# Shaping a minibinder for a DUF5405 protein

A histidine sits on a helix rich in leucine, isoleucine and phenylalanine, a polar ring among oily neighbors. It marks our site on the target, a DUF5405 domain-containing protein from Erysipelotrichaceae.

Here is the target sequence: MIILYKQYLIDSDGTQFILQKQVEAEKKDTKEKYIRKDNVGYYPSLETALKGCLHKILLEEVQEKTMTLKEVIEVIEKFHSSFREYLNGQ

We start from this 67-residue minibinder: SFGYSDSEIMRILMLVAARELYKILKARGYPEEAAIIQKYADMKEEDVTEETIEEFLRVMKEIKEEQ

Co-folded model of the target and the binder:
């Protein structure tokens, strides 16, 4: 499992890579909050999963506002650094 | 992770970042910057070193600071 920027993570079932997003959810009967993993993409390789993840992050940011080139590069920088931090923390 | 080494993951990560940035630079009309990034976007994973990754990050930062 690789944990990504903005609550994304990558897992595998042995045949494909699964892009998941952690979301806060609420149990219907108790109103208790918990963290749920939603499957948001399926990919044949780690490379395509990482590309898909970065693309989804960029689309989310663009939907919130028009992004300047500087802001796009900042997102890509943060995407890269979150992986480096994850790997160093192993 | 998944049978990938840390260095292999970092090489793939650089290629993904470079290829997406290249597409964005071309689409937004930054041909000089796109040409600079193309060097990294067109690399094969086997040719990427730690020095290559650090250079790419520096180039990306320089493009950002010119904006």
């Amino acid at each position: 499992m690789i944990i990504l920027y903005k609550q994304y993570l990558i897992d595998s079932d042995g045949t494909q890579f699964i892009l998941q997003k952690q979301v806060e959810a609420e149990k219907k009967d108790t109103k208790e909050k918990y963290i749920r993993k939603d499957n948001v993409g399926y990919y044949p390789s780690l490379e395509t999963a990482l590309k898909g993840c970065l693309h989804k992050i960029l689309l989310e940011e663009v939907q919130e506002k028009t992004m300047t080139l500087k802001e796009v590069i900042e997102v890509i920088e943060k995407f890269h650094s979150s992986f480096r931090e994850y790997l160093n923390g192993q | 992770s998944f049978g990938y080494s840390d260095s292999e993951i970092m090489r793939i990560l650089m290629l993904v970042a470079a290829r997406e940035l290249y597409k964005i630079l071309k689409a937004r009309g930054y041909p000089e910057e796109a040409a600079i990034i193309q060097k990294y976007a067109d690399m094969k994973e086997e040719d990427v070193t730690e020095e290559t990754i650090e250079e790419f990050l520096r180039v990306m930062k320089e493009i950002k600071e010119e904006q």

Every structure and binding effect here is inferred by computation, not observed in an experiment.

The binder lays its first helix along the target's helices, with its third helix alongside and its N-terminal loop reaching the target's strands. Each round makes one mutation in the template, our leading binder at that point.

## 1. L21S

L21S weakens the modelled interaction, so we keep leucine. On the binder's first helix, Leu21 rests against the target's Ile76, which serine hardly reaches. A small, polar side chain probably leaves this hydrophobic spot poorly covered.

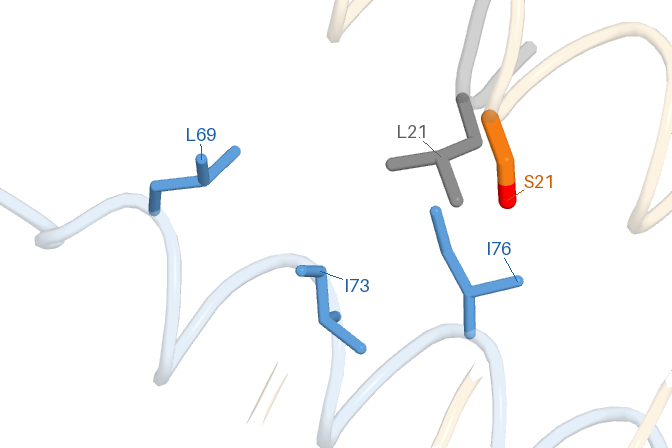
L21S near the target's Leu69, Ile73 and Ile76, with the old side chain gray, the new one orange and target residues blue. Only one of the repeated predictions is pictured each time, with dashes for its possible hydrogen bonds; the text counts only contacts that most of the models share.

## 2. K64R

K64R, on the third helix, scores level with the template, and lysine stays. Arginine preserves the salt bridge to the target's Glu77 and the contacts with Lys70 and Ile73. It also reaches Glu74, without apparent benefit.

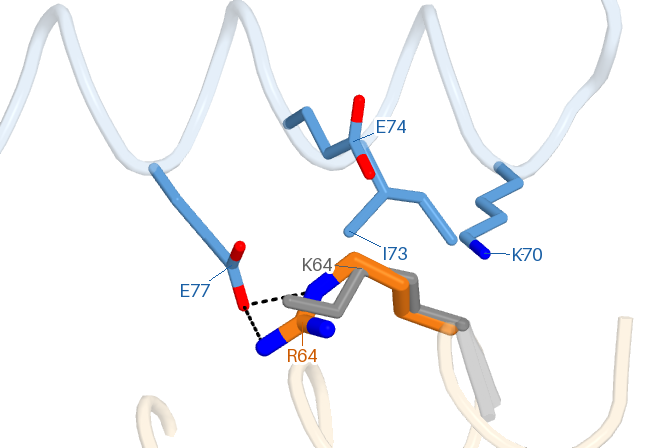
K64R beside the target's Lys70, Ile73, Glu74 and Glu77.

## 3. F2L

F2L is computed to be neutral and is set aside. In the binder's N-terminal loop, leucine gives up the target's Met1 and Ser12 but still meets Ile2, Ile10, Asp11 and Phe17. A smaller hydrophobic group seems sufficient.

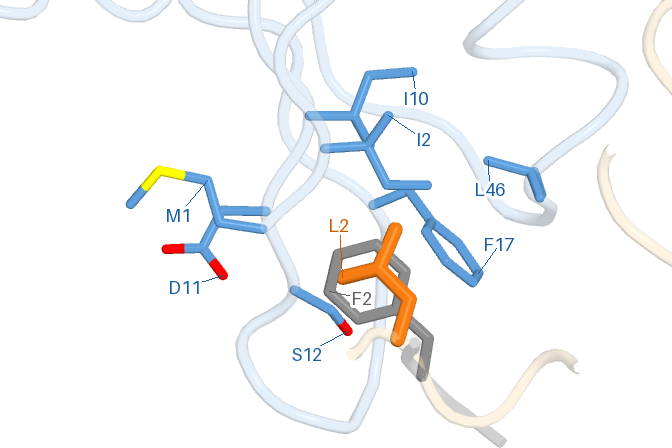
F2L among the target's Met1, Ile2, Ile10, Asp11, Ser12 and Phe17.

## 4. L25M

L25M makes no appreciable difference in silico, so the template stands. From the first helix, both side chains lean on the target's Leu69, one hydrophobic group standing in for another.

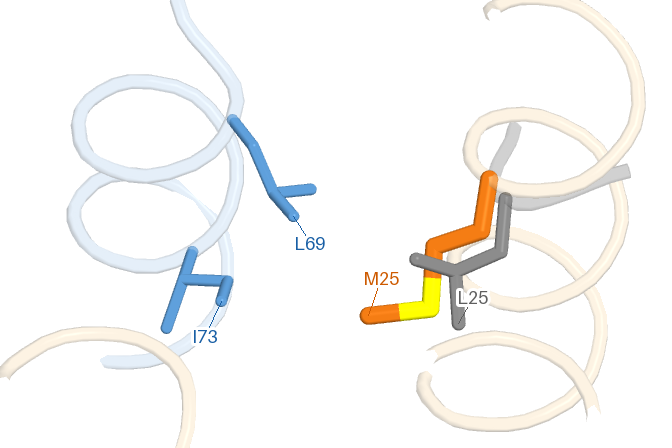
L25M near the target's Leu69 and Ile73.

## 5. Y4F

Y4F leaves predicted binding about the same, and we keep tyrosine. Either ring extends from the N-terminal loop to the target's Phe17 and Leu46, suggesting that the hydroxyl contributes little.

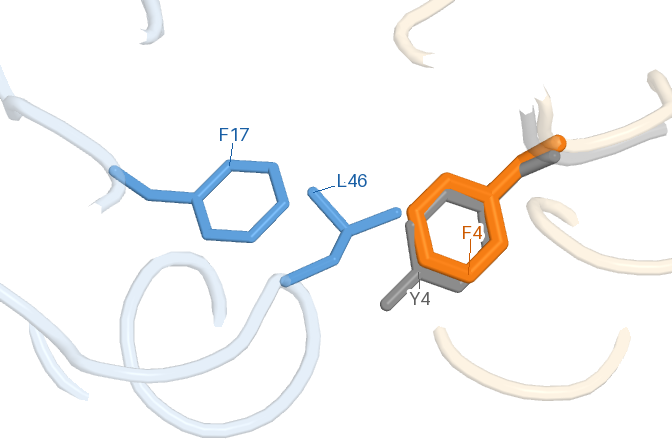
Y4F with the target's Phe17 and Leu46.

## 6. A17E

With A17E, the modelled interaction gets stronger, and we have a new template. Alanine, midway along the first helix, only grazes the target's Leu54 and Ile76. Glutamate lies against Ile76 and His80 and hydrogen-bonds to the histidine. The likely gain is a side chain that both fills space and offers that polar ring a partner.

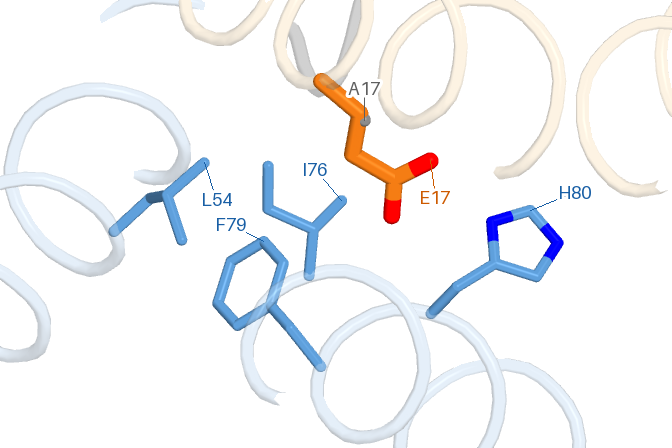
A17E amid the target's Leu54, Ile76, Phe79 and His80.

## 7. M60W

M60W performs about as well as the template in silico and is not adopted. This third-helix methionine touches the target's Ile76, while tryptophan also spans Glu77 and His80. However, the binder's Met10, Leu21 and Ile63 lose contacts as others form, so the bulk may simply redistribute the packing.

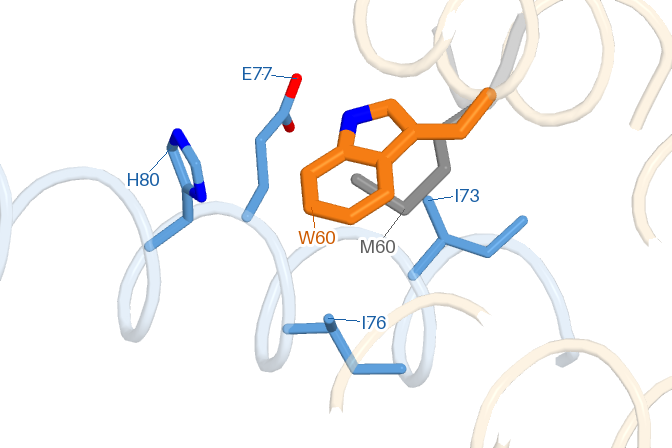
M60W beside the target's Ile73, Ile76, Glu77 and His80.

## 8. L13V

L13V is expected neither to help nor to hurt, so leucine remains. The shorter valine, on the first helix, loses the target's His80 but retains Leu50, Phe79 and Phe83. Those hydrophobic contacts may be what this position chiefly provides.

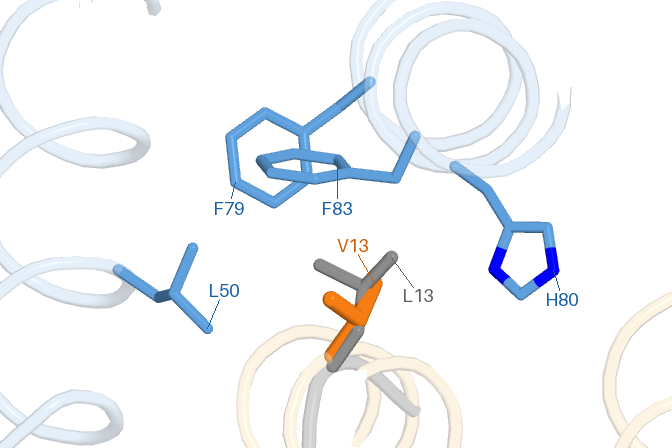
L13V facing the target's Leu50, Phe79, His80 and Phe83.

## 9. V16F

V16F underperforms in silico and is dropped. Valine, on the first helix, nestles against the target's Glu47, Leu50 and Lys51, whereas phenylalanine keeps only Lys51. The binder's Phe2, Tyr4 and Ile9 also lose contacts, suggesting that the ring is too large and disturbs how the binder sits.

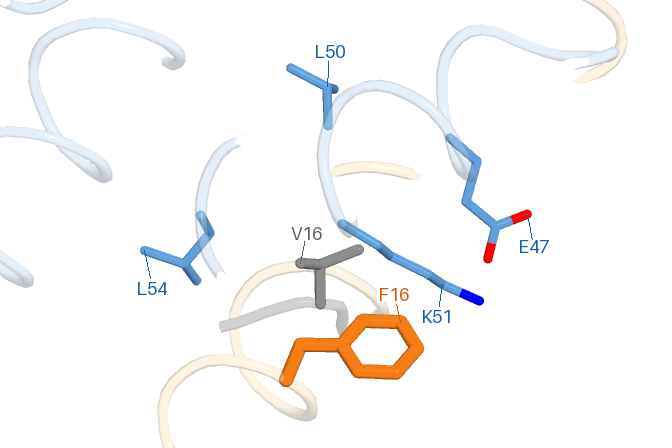
V16F near the target's Glu47, Leu50, Lys51 and Leu54.

## 10. K23R

K23R scores about the same as the template, and we leave it behind. This first-helix lysine lies near a like charge, the target's Lys51. Arginine avoids that encounter but merely brushes His55, apparently finding no useful partner.

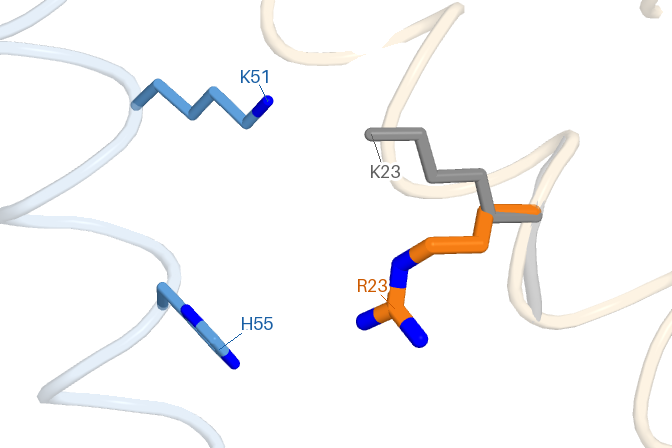
K23R with the target's Lys51 and His55.

## 11. L21M

L21M is computed to be neutral, so leucine stays. Methionine holds the first helix's contact with the target's Ile76 and adds Ile73. Unlike serine, it supplies a sizable hydrophobic surface, which may be all this position requires.

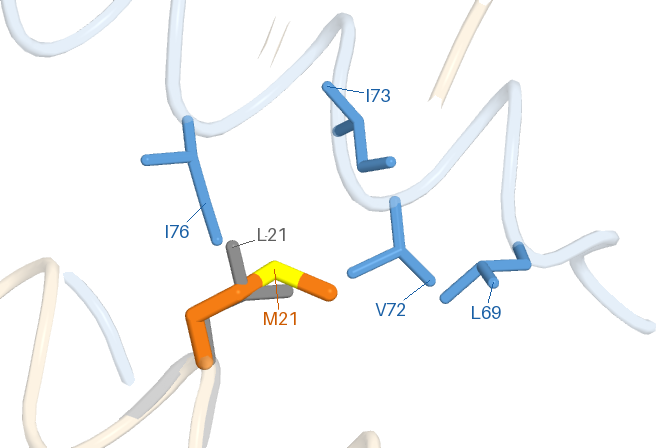
L21M among the target's Leu69, Val72, Ile73 and Ile76.

## 12. R28M

R28M is computed to be favorable and joins the template. Near the end of the first helix, arginine hydrogen-bonds to the backbone of the target's Met67. Methionine trades that bond for contact with Leu69, beside the binder's Leu25 and Tyr30. Covering the leucine plausibly counts for more than a hydrogen bond that water could also supply.

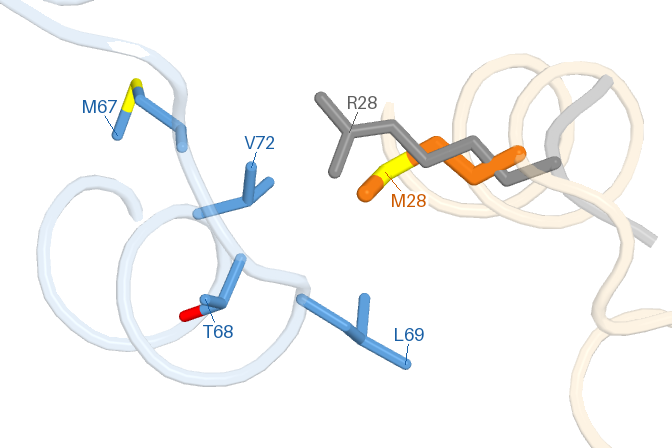
R28M beside the target's Met67, Thr68, Leu69 and Val72.

## 13. V16Y

V16Y is expected to hurt binding, and we retain valine. Tyrosine touches the target's Glu47 and Lys51 and even hydrogen-bonds to Glu47, but it loses Leu50. The binder's Arg19 also loses its salt bridge to Glu47. Both aromatic rings thus forfeit Leu50, consistent with a first-helix position that has little room.

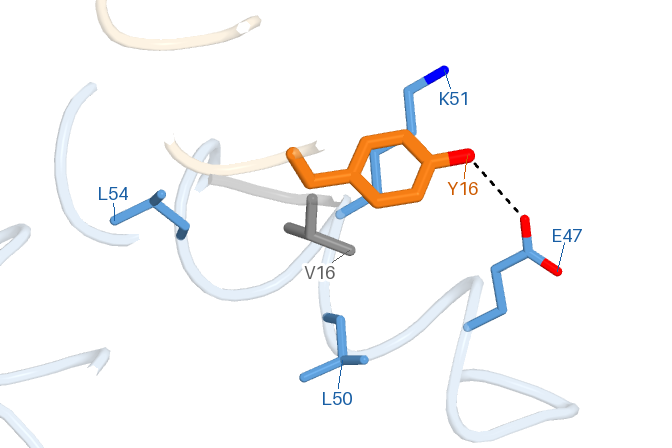
V16Y near the target's Glu47, Leu50, Lys51 and Leu54.

## 14. L21M

L21M, now in the template containing Met28, again scores about even and is not kept. As before, methionine reaches the target's Ile73 as well as Ile76, with no evident advantage over leucine.

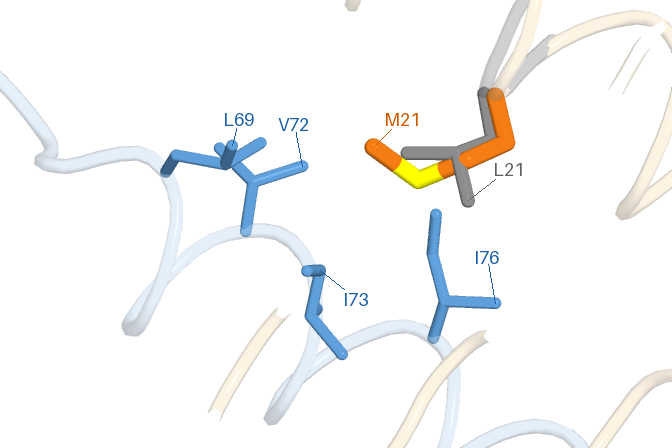
L21M with the target's Leu69, Val72, Ile73 and Ile76.

## 15. I12K

I12K leaves the modelled interaction essentially unchanged, so isoleucine remains. From the first helix, isoleucine touches the target's Glu47, while lysine forms a salt bridge with it and also meets Leu46. But the binder's Arg19 loses its own bridge to Glu47, so one pairing probably just replaces another.

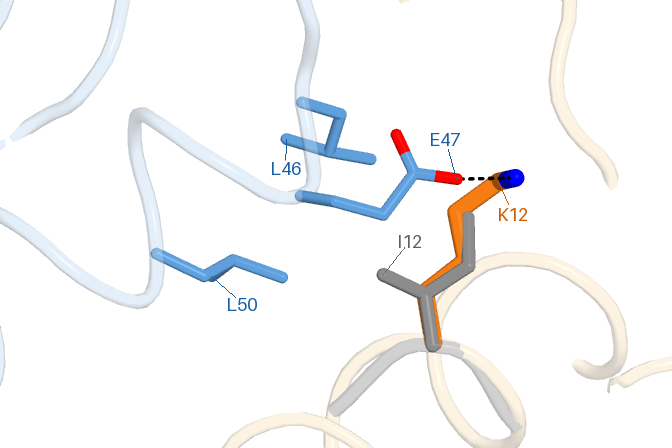
I12K beside the target's Leu46, Glu47 and Leu50.

## 16. I9M

I9M outperforms the template in silico and is carried forward. Early in the first helix, isoleucine reaches only the target's Leu87. Methionine keeps that contact and extends to Leu46 and Phe83. Although the binder's Leu13 loses Leu50, the longer, flexible chain likely fills this hydrophobic patch more completely.

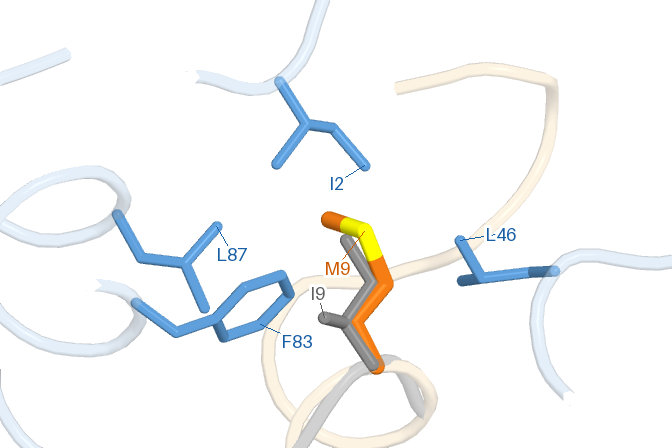
I9M among the target's Ile2, Leu46, Phe83 and Leu87.

## 17. K64E

K64E scores on a par with the template, which keeps its lysine. Glutamate, on the third helix, still touches the target's Lys70 and Ile73, but it loses the salt bridge to Glu77 and sits near the negative charges of both Glu74 and Glu77. The contacts do not explain why this is tolerated, though charge evidently matters little here in the predictions.

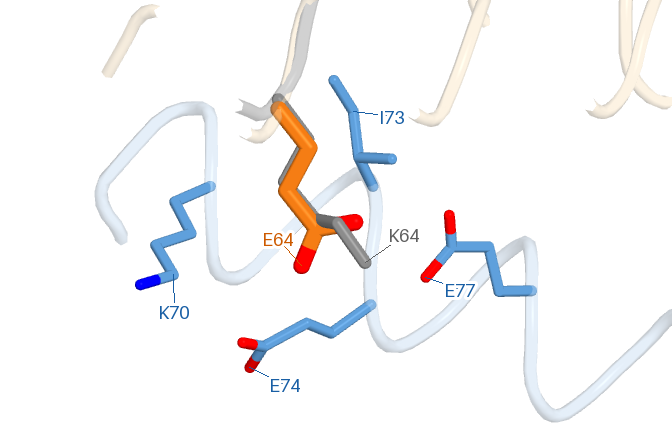
K64E near the target's Lys70, Ile73, Glu74 and Glu77.

## What this target wants

The best design combines A17E, R28M and I9M. It scores far above the starting binder, and its interface is predicted with confidence.

Here is its sequence: SFGYSDSEMMRILMLVEARELYKILKAMGYPEEAAIIQKYADMKEEDVTEETIEEFLRVMKEIKEEQ

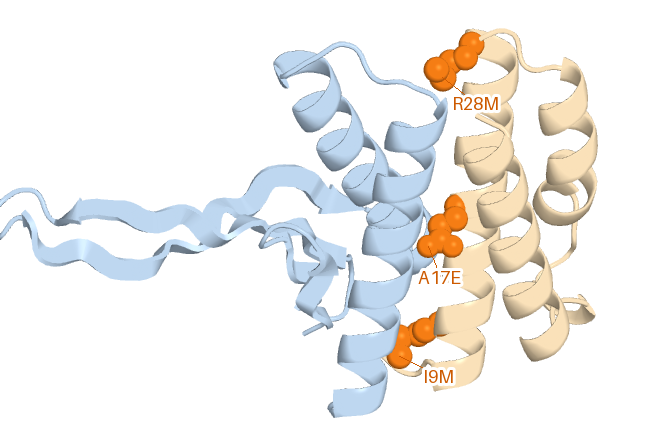
The final complex, with the target pale blue, the binder pale orange and side chains that differ from the start shown as orange spheres.

The predictions favor a first helix that covers the target's hydrophobic surface from end to end. That means methionine at binder position 9 for the target's Leu46, Phe83 and Leu87, leucine or methionine at 21 for Ile76, and methionine at 28 for Leu69. Between them, glutamate at 17 partners the target's His80, and a compact valine at 16 fits against Leu50.

Binder positions 2, 4, 13, 25 and 60 provide further packing and accept the hydrophobic alternatives tried. Salt bridges run from the binder's Arg19 to the target's Glu47 and from its Glu50 and Glu54 to the target's Arg84, though those binder positions go untested. Changing charged groups at binder positions 12, 23 and 64 brings no computed gain.

Above all, the predictions argue against an aromatic ring at binder position 16 and a small polar side chain at 21. They favor side chains that reach their partners without displacing the contacts around them.